Interviewer: What surface does the binder cover? The target is a phytanoyl-CoA dioxygenase family protein from a Poribacteria bacterium.

Target sequence: MEPAEMPYCTAWHRDWRDNIHGLNLAHWDQGLLDINLFNQINCALYNDSCTWVVPGSHLRHDLRSEAERFPDRPISGPNFGERTAEEREYICLEYCRSMPSAVPLYLEAGDFALYRNTLWHMGNYVPYSMRATLHDSAMTPEFKEWSQQAQQEASQRQKDGLIMDNPNANRF

Starting binder: MKYGIFINKEPLKKHMSEKEARKIVKRMERNIKKLGKFEREIAREVLKTFVDFLKEDLGIEIELEKED

Computed backbone of the complex, before any changes:
């Protein structure tokens, strides 16, 4: 486990939508179904159940139930305050389960998880489990071009004050 | 710009035995055979990177099966 010495989880998120500040959502929408643009492979090197996902969410925009559960931005993970490790672990698990249809990915060492990283996903970590992963993405010419255009436009939109149409782009 | 395979060497150097490494590589090889063509290319890069790490950092040499 490489995270903090206490139980911890990330916020639920979709890659590229939530990590490009000022992103014009039309760019993300255009690539949503394209494996050449958005892909990730993870290989577990220890038995691992830390990744939670919403199966099928890579094929669609947010459902109303998802938008209602995670409304406006930024999407925050749990607030732990002065909680014990045991209380934190419980809070993280409840946060994972609060996303409709969420499931953990169970991986044995040597298993691959292959997905479009535009799906809803998050990480839930405990300090007592060893964890290491290898991860990679296919670096296609299409992705390089998409990434450059999306980031250039996002930068221009920030300079012009046009931030309102990507409410999930805030940092955590 | 190069996007690539990421590995955290410190826990692996401290806790990975040769027996565990060989088991993992063998399982990776079996899983790769089950992948579609696009995913297999990416997964083979992951496997090669792990095997190179085992040799260079842990002194563990594993011969990979030839491609089918």
């Amino acid at each position: 486990m490489e995270p903090a010495e206490m139980p911890y989880c990330t916020a639920w998120h979709r890659d590229w939508r939530d990590n490009i500040h000022g992103l014009n959502l039309a760019h993300w929408d255009q690539g949503l179904l394209d494996i050449n643009l958005f892909n990730q492979i993870n290989c577990a090197l220890y038995n691992d159940s830390c990744t939670w996902v919403v199966p099928g969410s890579h094929l669609r925009h947010d459902l109303r139930s998802e938008a209602e559960r995670f409304p406006d931005r930024p999407i925050s993970g749990p607030n732990f305050g002065e909680r014990t490790a045991e209380e934190r672990e419980y809070i993280c698990l409840e946060y994972c389960r609060s996303m409709p249809s969420a499931v953990p990915l169970y991986l044995e060492a040597g298993d691959f998880a292959l997905y479009r990283n535009t799906l809803w996903h998050m990480g839930n970590y405990v300090p007592y489990s060893m964890r290491a992963t290898l991860h990679d993405s296919a670096m296609t010419p299409e992705f390089k071009e998409w990434s450059q255009q999306a980031q250039q436009e996002a930068s221009q939109r920030q300079k012009d004050g046009l931030i309102m149409d990507n409410p999930n782009a805030n940092r955590f | 710009m190069k996007y690539g395979i990421f590995i955290n060497k410190e826990p692996l150097k401290k806790h990975m035995s040769e027996k565990e490494a060989r088991k993992i590589v063998k399982r990776m090889e079996r899983n790769i055979k089950k992948l579609g063509k696009f995913e297999r290319e990416i997964a083979r890069e992951v496997l090669k990177t792990f095997v190179d790490f085992l040799k260079e950092d842990l002194g563990i040499e594993i011969e990979l099966e030839k491609e089918d």

Designer: It covers strands bearing the target's hydrophobic I41, C43, F112 and L134, bordered by L45, Y46 and the acidic E108, D111 and D136. All structures and outcomes here are model predictions, untested by experiment.

Interviewer: Each round alters the reference, the best binder so far. Is N31A+E39D expected to increase affinity?

Designer: No, a decrease is expected. Alanine still touches the target's F112 but loses asparagine's hydrogen bonds to D111 and the G110 backbone. Binder D39 keeps contact with the target's L114. The lost bonds are the likelier cause, though neither substitution is isolated.

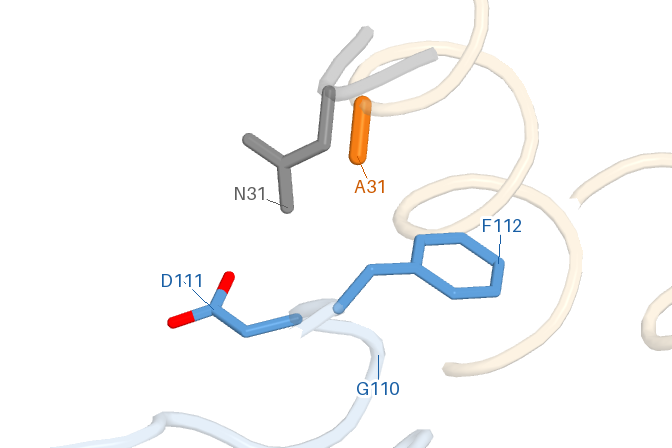
N31A beside the target's G110, D111 and F112, with the old side chain gray, the new orange and target residues blue. Dashes in these pictures mark polar contacts in a single prediction; only those that persist from model to model count as bonds in the text.

Interviewer: Does binding get worse or better with L12F+R27Y?

Designer: Worse, the model suggests, and no reliable bound arrangement emerges. In the reference, binder L12 rests against the target's L45, Y46 and A132, while R27 forms salt bridges with E108 and D111. Aromatic rings might crowd the first site and cannot supply charge at the second.

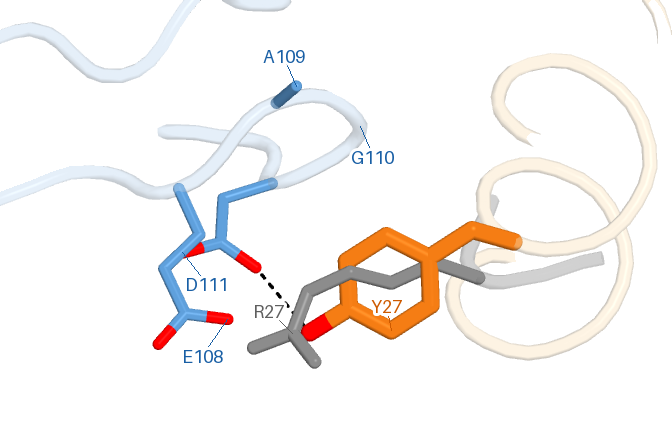
R27Y with the target's E108 through D111.

Interviewer: Would E39A+A43I be a stronger or weaker candidate?

Designer: Weaker, by prediction. Binder A39 nearly loses contact with the target's L114. I43 reaches the target's I41 as well as F112, but that added contact does not rescue the pair.

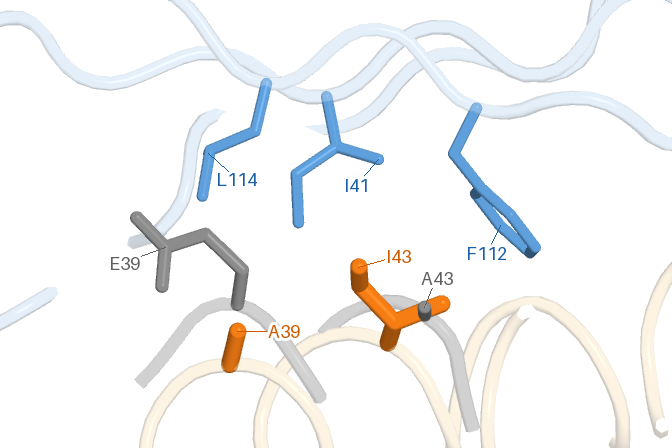
E39A and A43I with the target's I41, F112 and L114.

Interviewer: Is F6K expected to raise affinity?

Designer: Yes, an increase is expected, and this becomes the reference. Lysine still lies against the target's H135, although a backbone hydrogen bond there disappears. Binder E45 no longer sits close to the target's D136, which may relieve repulsion between the acids.

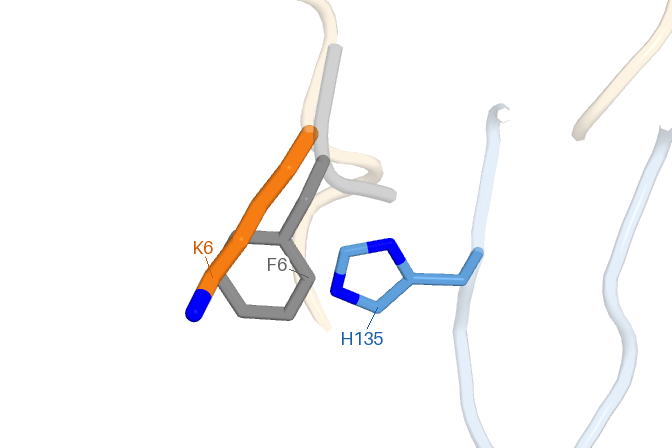
F6K beside the target's H135.

Interviewer: Is binding worse or better with K6T?

Designer: Most likely neither, so K6 stays. Threonine also touches the target's H135, while binder I5 loses contact with L134. Lysine's charge therefore seems inessential to the previous predicted gain.

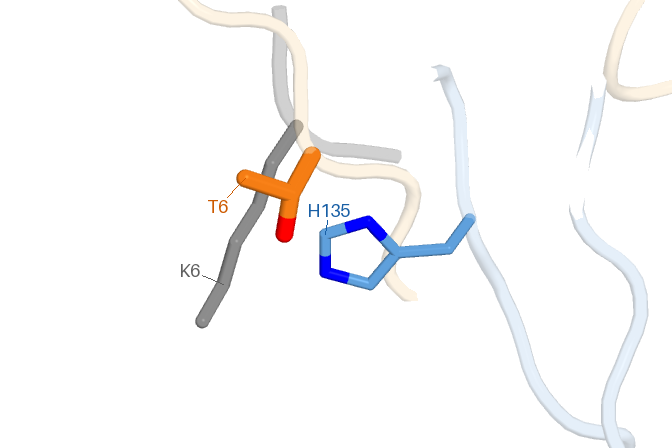
K6T beside the target's H135.

Interviewer: Does L12W+R27Y make a stronger or weaker candidate?

Designer: Much weaker, as modelled. Binder W12 contacts the target's Y46, including a backbone hydrogen bond, but leaves L45. Y27 hydrogen-bonds to the target's D111, yet both salt bridges vanish, as does binder N31's bond to D111. A neutral donor may be a poor replacement for arginine here.

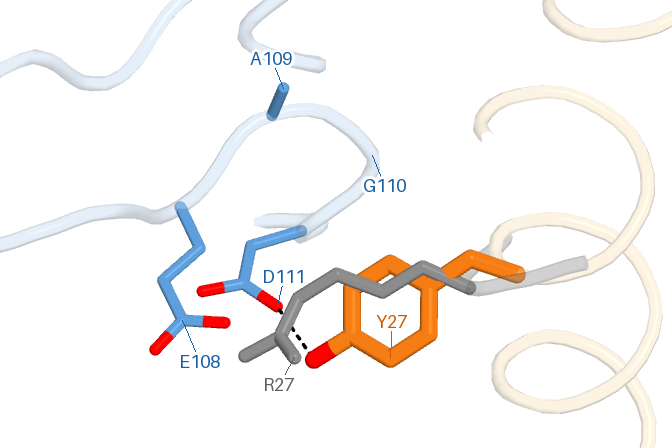
R27Y with the target's E108 through D111.

Interviewer: Should M1I+A43G increase affinity?

Designer: No, a decrease is predicted. The binder's first residue moves from the target's M139 and T140 to W16. Glycine at 43 only grazes the target's I41 and F112, and might also loosen the binder's third helix.

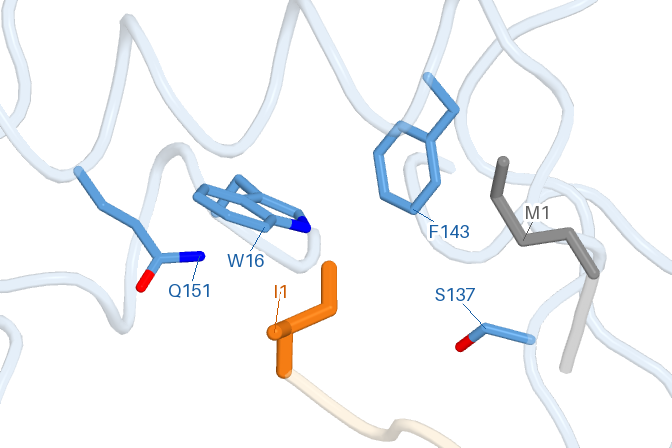
M1I near the target's W16, S137, F143 and Q151, with the old binder overlaid on the new pose.

Interviewer: Does M1V+G4N make binding worse or better?

Designer: Much better, the model indicates, and both carry forward. Binder V1 keeps the target's T140 but releases M139. N4 gains a backbone hydrogen bond to the target's D136, which glycine hardly touched. That could anchor the opening loop, though the credit belongs to the pair.

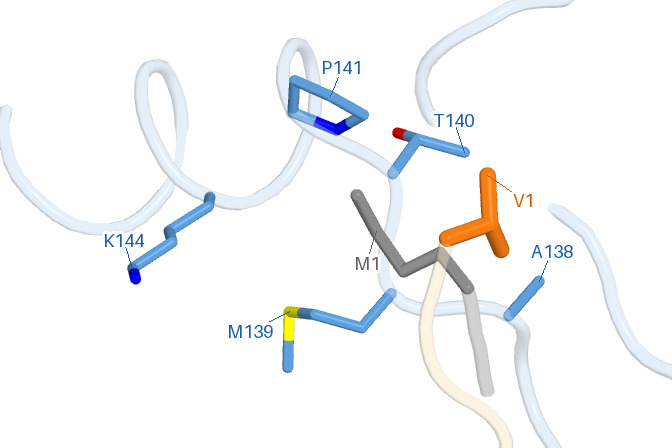
M1V with the target's A138 through P141 and K144.

Interviewer: Would I5K+R27N be stronger or weaker?

Designer: Far weaker, in prediction. Binder I5 lay against the target's L134 and D136, whereas lysine merely brushes H135. N27 trades both salt bridges for a hydrogen bond to the target's A109 backbone. The binder's first three residues lose contacts too, so the damage may be spread out.

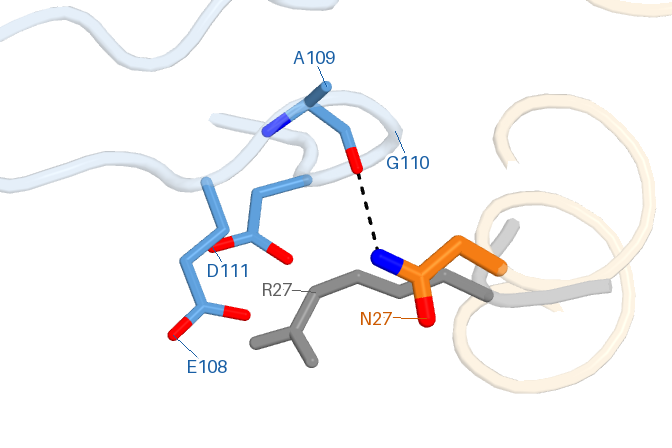
R27N with the target's E108 through D111.

Interviewer: Is V46F+F50I expected to improve affinity?

Designer: No, a large decrease is expected. In the binder's third helix, F46 leaves the target's F112 and reaches H135 and D136, while I50 exchanges L45 for C43. The binder shifts, and its M28 also loses F112. Both positions stay hydrophobic, so shape probably matters.

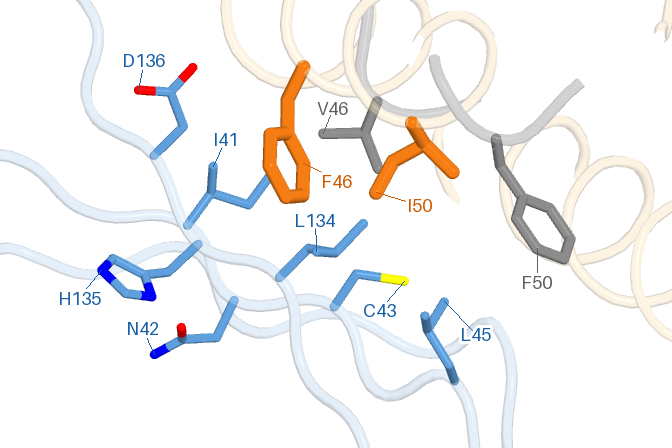
V46F and F50I with the target's I41, C43, L45 and L134 through D136.

Interviewer: Is binding worse or better with E10K+T49Q?

Designer: Much worse, computationally. Binder position 10 has no lasting contact either way, and 49 loses only a faint touch on the target's L134. Contacts from the binder's first three residues disappear, but the local changes do not explain the drop.

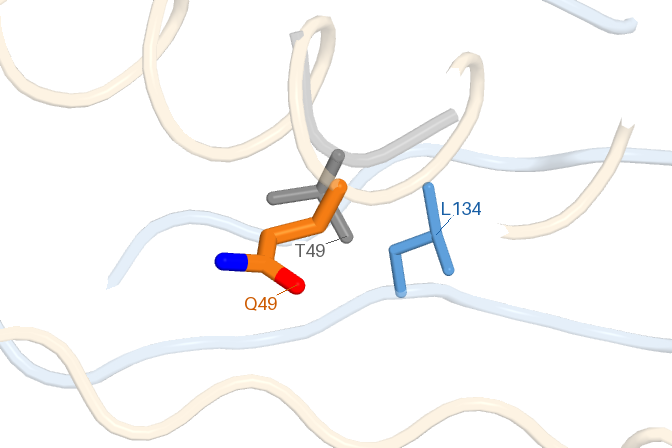
T49Q near the target's L134.

Interviewer: Would E39D+F50Y be a stronger or weaker candidate?

Designer: Stronger, the predictions say, making it the reference. Binder D39 retains the target's L114, and Y50 retains L45 and L134, preserving the ring while adding a hydroxyl. Binder I42 gains the target's M139, although the first three residues lose contacts. Neither substitution can be credited separately.

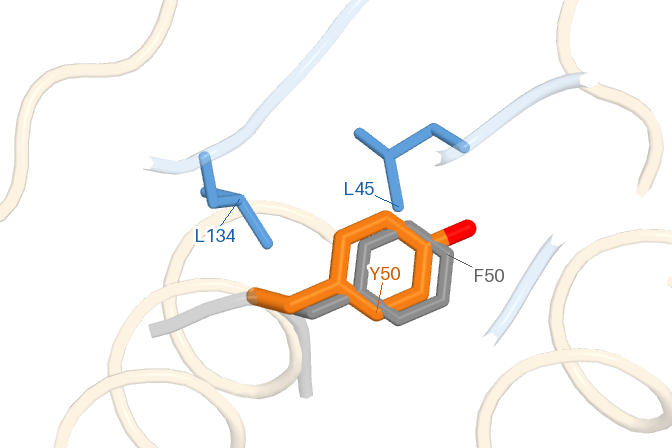
F50Y with the target's L45 and L134.

Interviewer: Is N4S+I24Y expected to increase affinity?

Designer: No, a steep decrease is expected, with no dependable docked structure. Binder N4 had bonded to the target's D136, and I24, in the second helix, sat against L45 and A109. Tyrosine may be too bulky there, but serine could contribute.

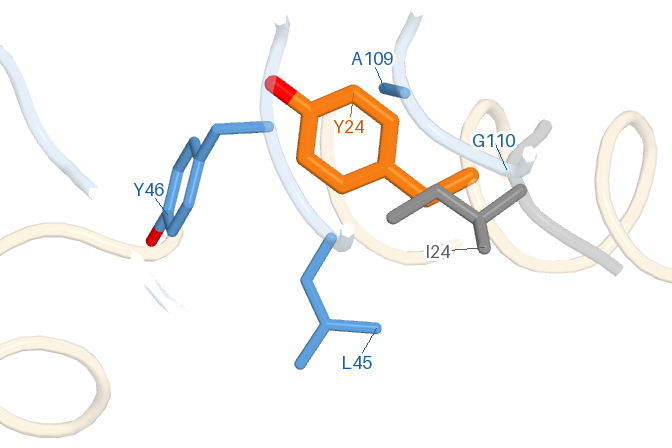
I24Y with the target's L45, Y46, A109 and G110.

Interviewer: Does binding get worse or better with V1M+H15Y?

Designer: Neither, as computed, so the reference stands. The binder's first residue lets go of the target's P141. Binder Y15 keeps the target's M130 but loses the target's M1. These peripheral contacts may count for little.

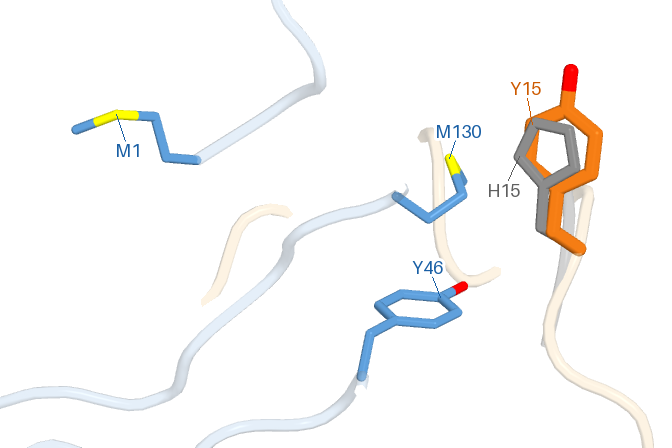
H15Y with the target's M1, Y46 and M130.

Interviewer: Would P11K+Y50W be stronger or weaker?

Designer: Weaker, the model suggests. Binder position 11, in the first helix, switches from the target's M1 to M130. W50 keeps the target's L45 and L134, while binder I42 loses M139. The larger ring might disturb the fit, but proline's removal could matter too.

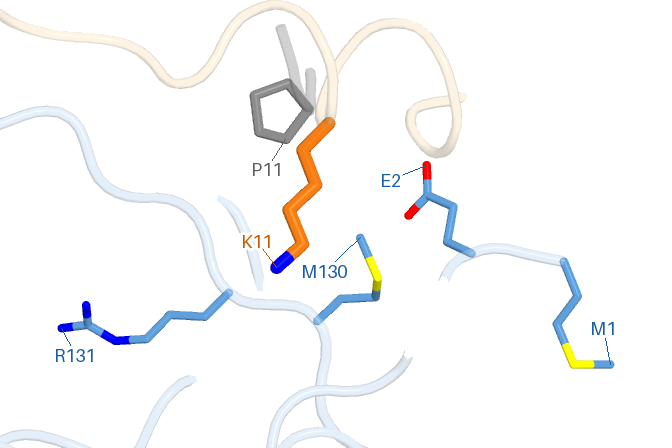
P11K with the target's M1, E2, M130 and R131.

Interviewer: Should A43E raise affinity?

Designer: No, a large decrease is predicted, and the binder cannot be placed with confidence. Alanine sat against the target's F112, where glutamate would probably force both bulk and charge onto a hydrophobic surface.

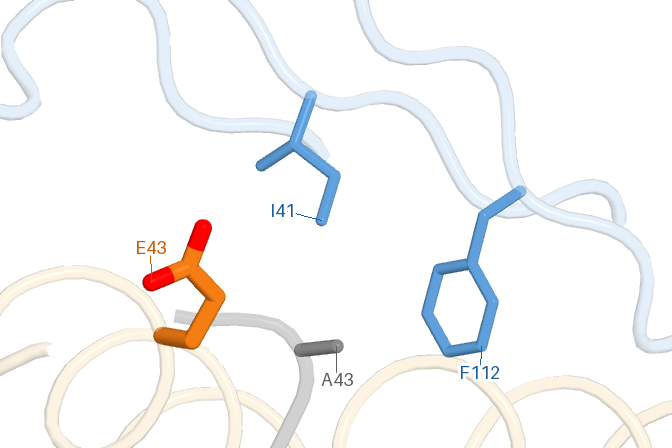
A43E near the target's I41 and F112, with the variant overlaid on the earlier pose.

Interviewer: Is binding worse or better with L12H?

Designer: Worse, by prediction. Histidine keeps the target's L45 but loses Y46 and A132. Binder I7 gains L45, while K6 loses H135. Leucine's flexible, nonpolar shape seems to suit this site better than a ring.

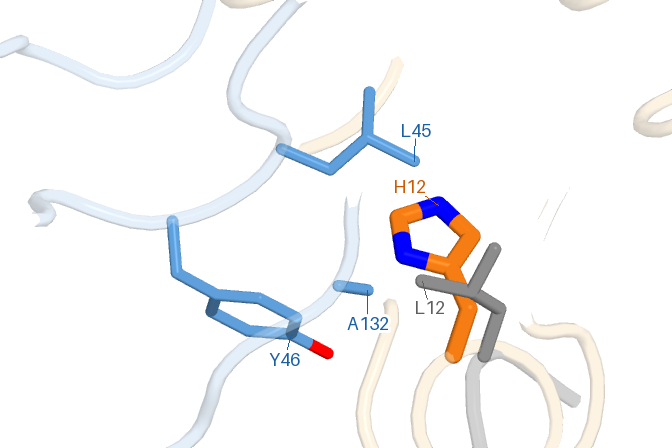
L12H with the target's L45, Y46 and A132.

Interviewer: Which design is best overall?

Designer: The one carrying M1V+G4N+F6K+E39D+F50Y, predicted to bind far better than the start, with a confidently modelled interface.

Final binder: VKYNIKINKEPLKKHMSEKEARKIVKRMERNIKKLGKFDREIAREVLKTYVDFLKEDLGIEIELEKED

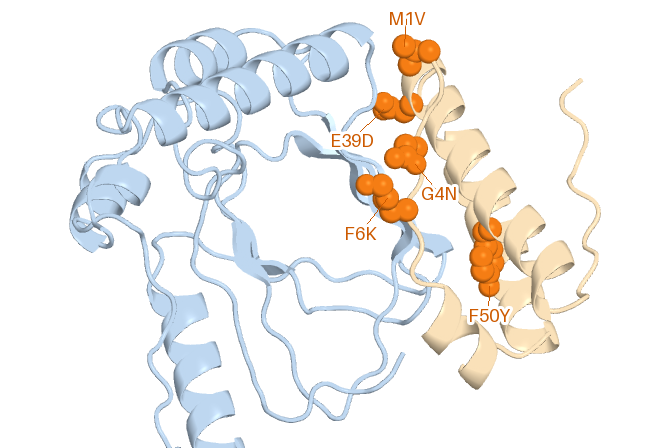
The final complex, with the target pale blue, the binder pale orange and side chains that differ from the start as orange spheres.

Interviewer: What does this target want from a binder?

Designer: The predictions favor closely fitted hydrophobic side chains: binder L12 and I24 around the target's L45, M28, A43 and V46 against F112, and Y50 across L45 and L134. At the acidic rim, they favor binder R27 pairing with the target's E108 and D111, and N31 bonding to G110 and D111. Along the target's L134 to D136, they favor binder N4 and I5, with lysine or threonine at 6.

They argue against glutamate at binder position 43 and histidine at 12. Less certainly, because these came in pairs, they disfavor large rings at 12, 24 and 46, glycine or isoleucine at 43, and giving up the charge at 27 or the hydrogen bonds at 31.